# Design review: a helical minibinder against an ArsR family regulator

The binder covers a mostly helical surface of an ArsR family transcriptional regulator from Methanosalsum, where phenylalanine and methionine side chains lie among charged and polar ones. It is a 68-residue minibinder that meets this surface with two helices.

Target sequence: MNDEENKSLKHEWIQKMKSEGKIDKNPTKDHESGLKTLQNPTRRKILQVLTKTPRTLDEIKKELVIDKMQAKFHLEMLEASLFIEQTTKDNNHYYILSPRGKGYIDNAKMGK

Starting binder sequence: NEKEVAEEIIGFIAMNAKRLEKFAEEAAEKAKEGDAEEAKEELKEVIDLAIKSIKDFFEFKIKELKSQ

Co-folded model of the target and the binder:
Amino acid sequence: MNDEENKSLKHEWIQKMKSEGKIDKNPTKDHESGLKTLQNPTRRKILQVLTKTPRTLDEIKKELVIDKMQAKFHLEMLEASLFIEQTTKDNNHYYILSPRGKGYIDNAKMGK
Amino acid sequence: NEKEVAEEIIGFIAMNAKRLEKFAEEAAEKAKEGDAEEAKEELKEVIDLAIKSIKDFFEFKIKELKSQ
């Protein structure tokens, strides 16, 4: 997929999130406000884990060595800030990075 | 402005209160199933996480406001 197609898909994703009321009128301000949820190191660790492969709730709690309720709390925070999304495969619920989450990880690697 | 910052902080608190309500209901159901001590510990941890998140958000928004 070339850069022009990636820009178009990300733009379509942003417009969809706006239409669903999940992003404010100013997407740049909304994204900057969402980045504050990533001040928590556990939530940053979740994004890093999801960079490698999609993960179930059980896999995330095991990787981070936290209880299920704590994992659910962090995942809800990340989902509300649109850094992650859920998908289903073979009757299992997986978490994956959203386009916003992928962008964060890409910027973090380049920011050094 | 200060009004927008206050509204954002209030909304963030309300969102976390709604989350805690759901987790408290989950803990109550787990306690009915015989795992009351575990449910209590897990809920306590989530309450602490929510409180910390609110404090961190508040501190950030105040710092942001002062830097304007």

At the start, binder Phe23, Val46, Leu49 and Ala50 gather around target Phe73. Binder Glu4, Arg19 and Glu26 form salt bridges with target Lys29, Glu76 and Lys72, respectively. Each round edits the baseline, meaning the best design so far. All structures and binding effects here are computed, and would have to be confirmed by experiment.

## Round 1: V46I

Relative to the baseline, V46I is predicted to bind far worse. Binder Val46, on helix 2, rests against target Met69 and Phe73, and with isoleucine no reliable complex emerges. The edit adds only a methylene group, which suggests that the starting arrangement has little spare room here. Valine stays.

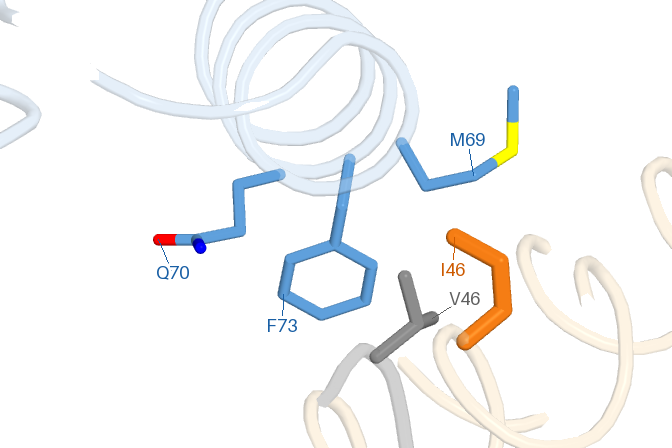
V46I beside target Met69, Gln70 and Phe73, with the old side chain in gray, the new one in orange and target residues in blue. Here and below, any dashes link polar atoms that lie close in one sampled model; the text counts only contacts that most of the models share.

## Round 2: N16S, E45S and F60M

Given N16S, E45S and F60M, the binder is expected to bind worse. In the baseline, its Asn16 on helix 1 grazes target Phe73 and Met77, while its Glu45 and Phe60 on helix 2 meet target Gln70 and Lys36, respectively. The variant cannot be placed with confidence. The shorter serines may give up useful surface, but no single edit can be blamed, and none is kept.

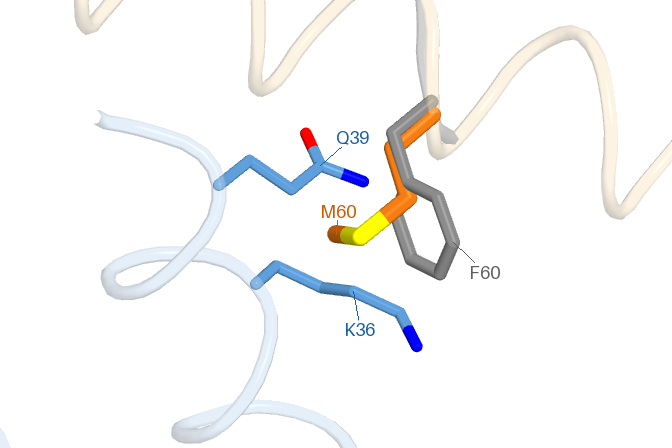
F60M near target Lys36 and Gln39, with the variant laid onto the earlier design's pose.

## Round 3: F23W, A50V and F60K

With F23W, A50V and F60K introduced, predicted affinity falls sharply. Binder Phe23, on helix 1, lies across target Met69, Lys72, Phe73 and Glu76, and binder Ala50 meets the same Phe73 from helix 2. The variant has no dependable pose. Enlarging both residues may crowd the target's ring, while a lysine at binder position 60 could repel target Lys36. All three edits are dropped.

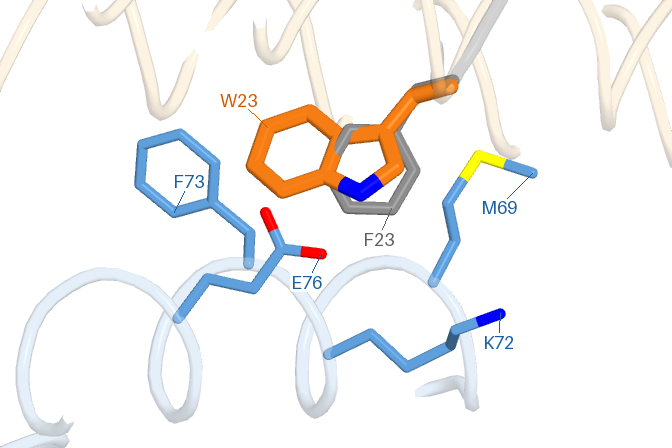
F23W overlaid on the earlier pose, among target Met69, Lys72, Phe73 and Glu76.

## Round 4: R19S

The computed outcome of R19S is an improvement in binding. Binder Arg19, on helix 1, forms a salt bridge with target Glu76 and leans on Met77, whereas serine simply sits against Glu76. The binder also shifts: its Glu8 and Phe12 reach target Lys36, and its Met15 reaches target Met77. Binder Glu26 leaves target Met69, and binder Glu42 moves away from the like charge of target Asp67.

Removing the long arginine plausibly allows a seating worth more than its salt bridge. R19S enters the baseline.

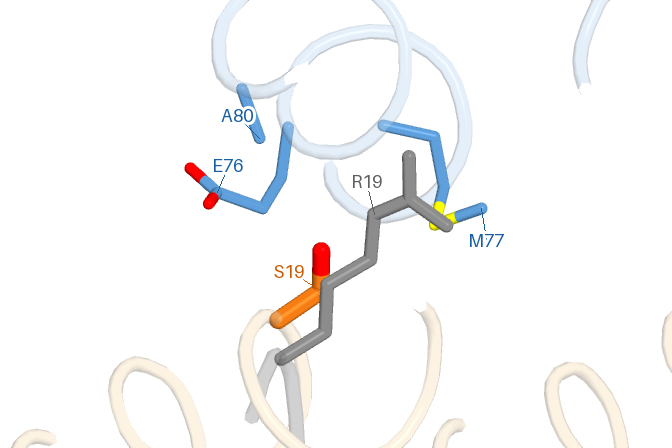
R19S near target Glu76, Met77 and Ala80, with the old binder laid onto the new pose.

## Round 5: E45N, V46L and A50Y

Against the new baseline, E45N, V46L and A50Y together are predicted to bind far worse. Binder Glu45 and Val46 now lie against target Met69, and binder Ala50 against target Phe73. No convincing complex forms after the edits. Asparagine removes a negative charge near target Asp67, but a reshaped side chain at 46 and a much larger one at 50 may spoil the fit. The set is discarded.

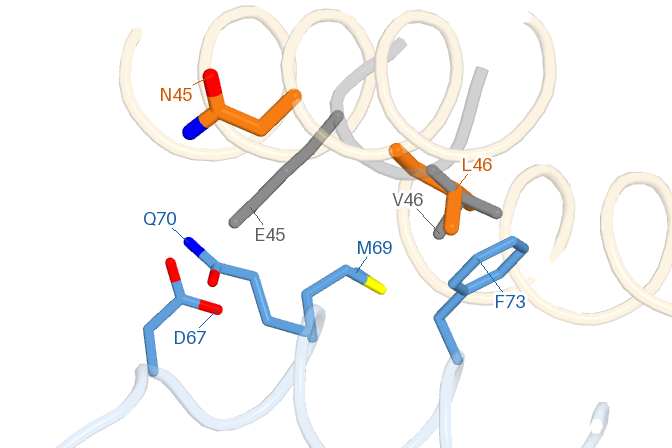
E45N and V46L beside target Asp67, Met69, Gln70 and Phe73.

## Round 6: V46I

If the Ser19 baseline is given V46I, it is expected to bind worse. This time the complex can be modelled: binder Ile46 keeps the contact with target Met69 and adds Phe73, while binder Phe23 loses touch with Met69. The larger side chain may gain its contact at a neighbour's expense. Valine is retained.

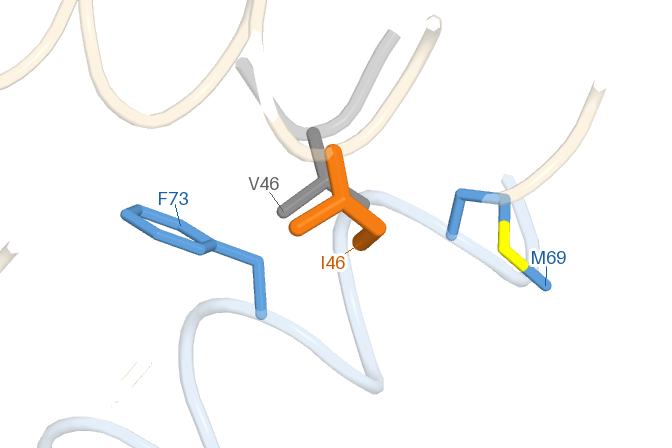
V46I with target Met69 and Phe73.

## Round 7: F60E

With F60E introduced, modelled affinity holds about steady. Binder Phe60, toward the end of helix 2, rests on target Gln39, which glutamate only brushes. The ring's contact therefore seems to contribute little. The baseline keeps phenylalanine.

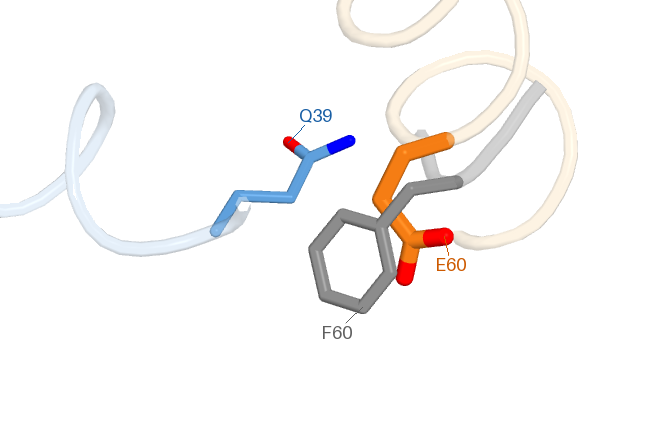
F60E next to target Gln39.

## Round 8: K22H, L49G and A50F

The predicted result of K22H, L49G and A50F is a large loss of binding. In the baseline, binder Lys22 on helix 1 pairs with target Glu76, binder Leu49 covers target Gln70 and Phe73, and binder Ala50 adjoins that ring. The variant's placement is uncertain.

Each edit has a possible cost: histidine is mostly uncharged, glycine removes a hydrophobic side chain and tends to destabilize helices, and phenylalanine needs far more room than alanine. None carries forward.

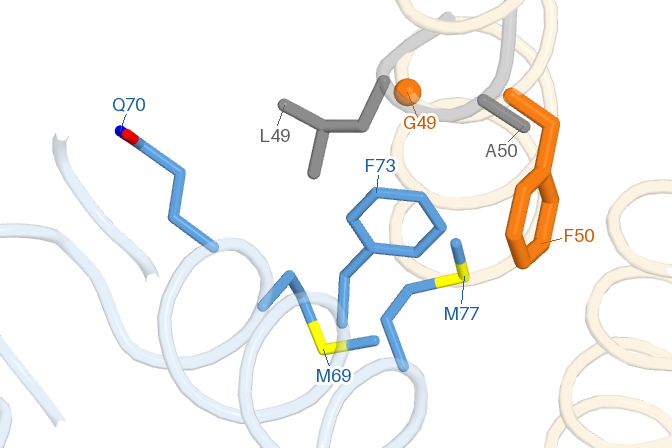
L49G and A50F superimposed on the earlier pose, with target Met69, Gln70, Phe73 and Met77.

## Round 9: M15Y, E26T and E45R

Compared with the baseline, the variant with M15Y, E26T and E45R is computed to bind far worse. Before the edits, binder Met15 on helix 1 touches target Met77, binder Glu26 pairs with target Lys72, and binder Glu45 sits by target Asp67 and Met69. Arginine might be thought to suit that aspartate, yet no trustworthy pose results. Replacing flexible methionine with a rigid ring could be costly, though the effects cannot be separated. The baseline stands.

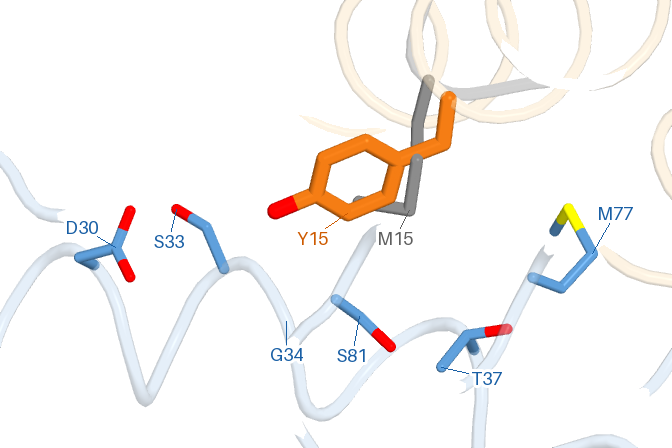
M15Y among target Ser33, Gly34, Thr37, Met77 and Ser81.

## Round 10: E26D

Given E26D, the binder is expected to bind about as well as before. Its Glu26, on helix 1, forms a salt bridge with target Lys72, while the shorter aspartate makes no lasting contact. The bridge appears dispensable, as ion pairs exposed to water often are. Glutamate stays.

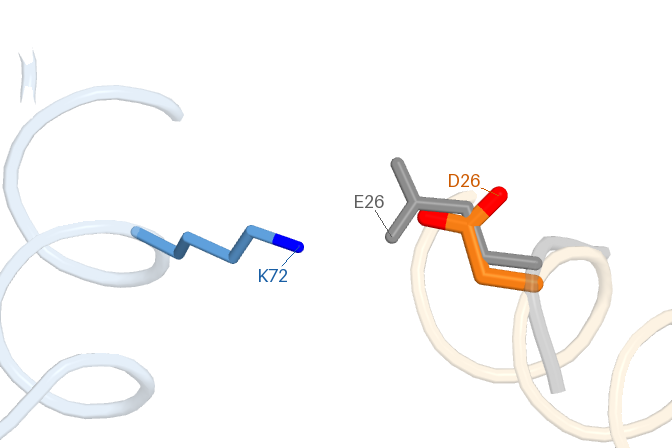
E26D near target Lys72.

## Round 11: F23Y

With F23Y introduced, predicted affinity drops steeply. Binder Phe23 nestles among target Met69, Lys72, Phe73 and Glu76, and the tyrosine variant finds no reliable seat. The only addition is a hydroxyl, so the site probably lacks either the space or a hydrogen-bond partner for it. The edit is rejected.

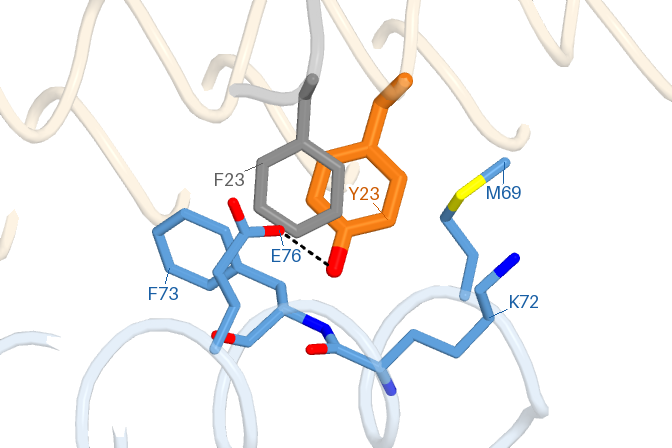
F23Y surrounded by target Met69, Lys72, Phe73 and Glu76.

## Round 12: E26W

The modelled effect of E26W is a large loss of binding. Tryptophan cannot reproduce the salt bridge from binder Glu26 to target Lys72, and the complex becomes poorly defined. Since aspartate gives up the same bridge at little cost, the bulky indole is the likelier cause. The baseline is unchanged.

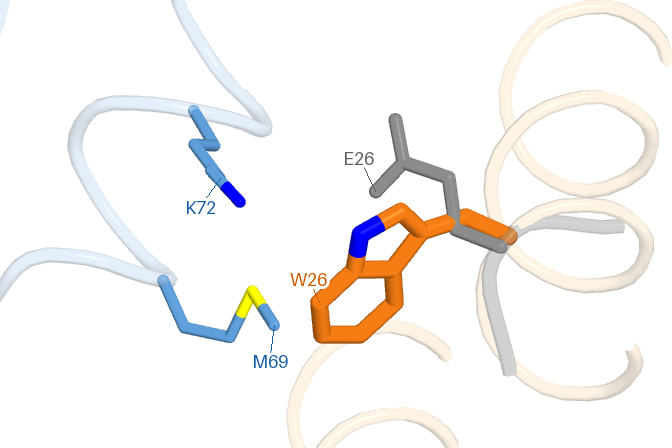
E26W beside target Met69 and Lys72.

## Round 13: K22E, E45D and L49K

Relative to the baseline, K22E, E45D and L49K are predicted to bind far worse. The edits reverse the binder charge that pairs with target Glu76, keep an acid near target Asp67, and put a charge where leucine covers target Gln70 and Phe73. Repulsion and lost hydrophobic packing are both plausible, but there is no credible pose in which to check them. The edits are set aside.

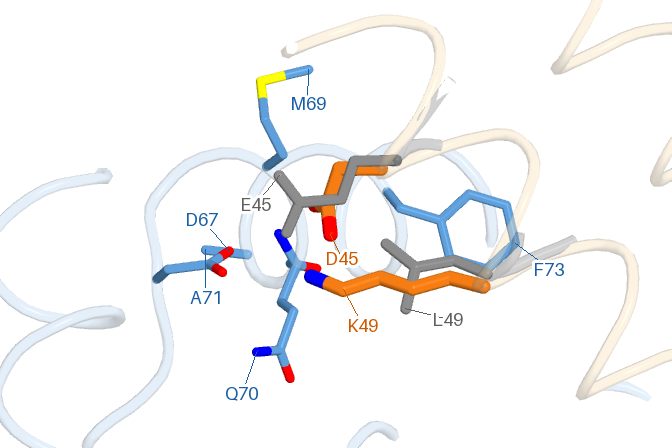
L49K and E45D laid onto the earlier pose, near target Asp67, Met69, Gln70 and Phe73.

## Round 14: V46I, D48E and S53D

Given V46I, D48E and S53D, all on helix 2, the binder is expected to bind far better. Its Ser53 touches target Phe73. Aspartate keeps that contact and adds a hydrogen bond to target Asn40 and a salt bridge to target Arg43. Binder residue 48 has no stable target contact in either form. Binder Ile46 again spans target Met69 and Phe73, while binder Phe23 loses target Met69 and binder Met15 loses target Met77.

Asp53 is the likeliest source of the gain, since its carboxylate complements both polar partners and V46I alone fares poorly, but no variant isolates S53D. All three edits join the baseline.

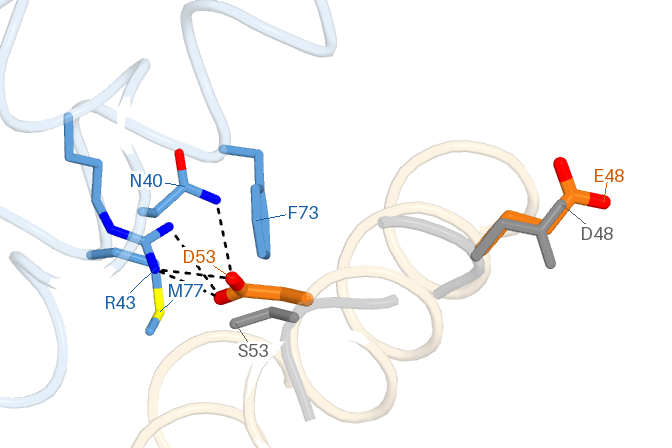
S53D and D48E with target Asn40, Arg43, Phe73 and Met77.

## Round 15: E45W

With E45W introduced, computed affinity stays about level. Binder Glu45 lies on target Met69, close to the like charge of target Asp67. Tryptophan keeps the methionine contact and removes the charge, suggesting that any repulsion is minor and that this position has room for bulk. The edit is not adopted.

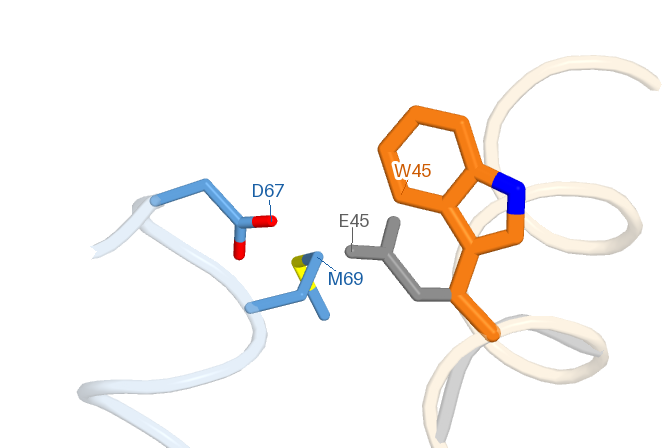
E45W next to target Asp67 and Met69.

## Round 16: D53W

The predicted outcome of D53W is a large loss of binding. Binder Asp53 engages target Asn40, Arg43 and Phe73, whereas the tryptophan variant has no well-defined placement. This fits an important role for the carboxylate, although crowding by the indole could also explain it. Aspartate remains.

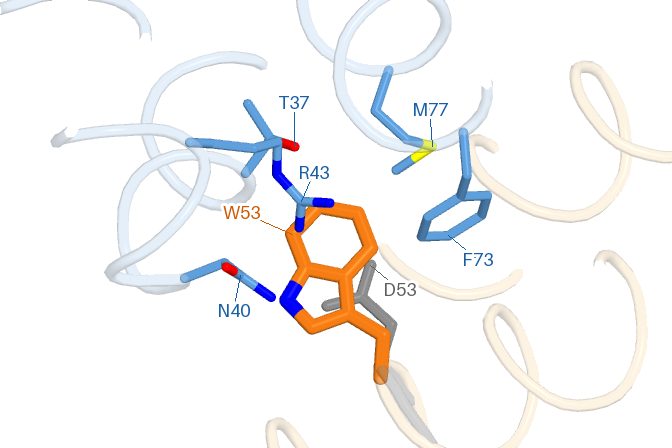
D53W overlaid on the earlier pose, with target Thr37, Asn40, Arg43, Phe73 and Met77.

## Round 17: F60M

Relative to the baseline, F60M is predicted to bind about the same. Methionine at binder position 60 rests against target Gln39, as phenylalanine does. This hints that the loss in round 2 comes from the serine edits, though the baseline there is different. Phenylalanine is kept.

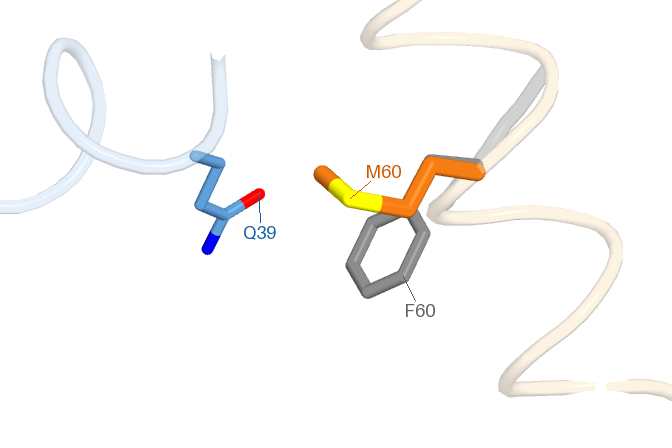
F60M beside target Gln39.

## The resulting design

The best design is the one from round 14, carrying R19S, V46I, D48E and S53D. It is predicted to bind far better than the starting binder, and its interface is modelled with confidence.

Final binder sequence: NEKEVAEEIIGFIAMNAKSLEKFAEEAAEKAKEGDAEEAKEELKEIIELAIKDIKDFFEFKIKELKSQ

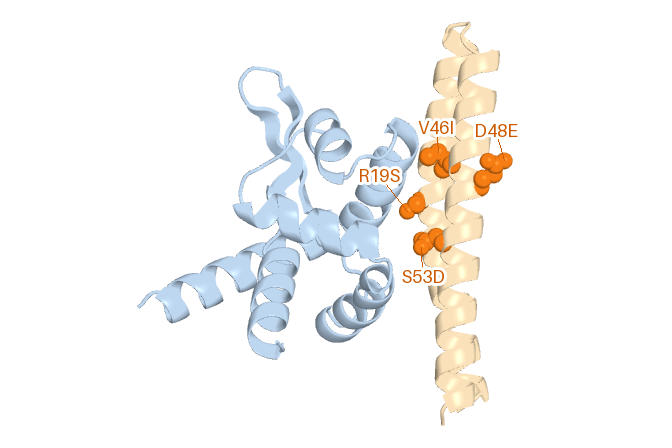
The whole final complex, with the target in pale blue, the binder in pale orange and side chains that differ from the start as orange spheres.

## What this target wants from a binder

The predictions favor a closely fitted hydrophobic cluster around target Phe73, built from binder Phe23, Leu49, Ala50 and a branched residue at 46. Position 23 prefers phenylalanine to tyrosine. The case for leucine at 49 and a small residue at 50 rests on combined edits, and isoleucine at 46 succeeds only alongside D48E and S53D.

Beside this cluster, the models favor aspartate at binder position 53, facing target Asn40 and Arg43, and serine over arginine at 19, with binder Lys22 pairing with target Glu76. Binder positions 45 and 60 are more permissive, and position 26 can do without its salt bridge.

The predictions argue against tryptophan at binder positions 26 and 53 and a hydroxyl on the ring at 23. Less directly, they disfavor bulk at 50, glycine or lysine at 49, and an acidic residue facing target Glu76.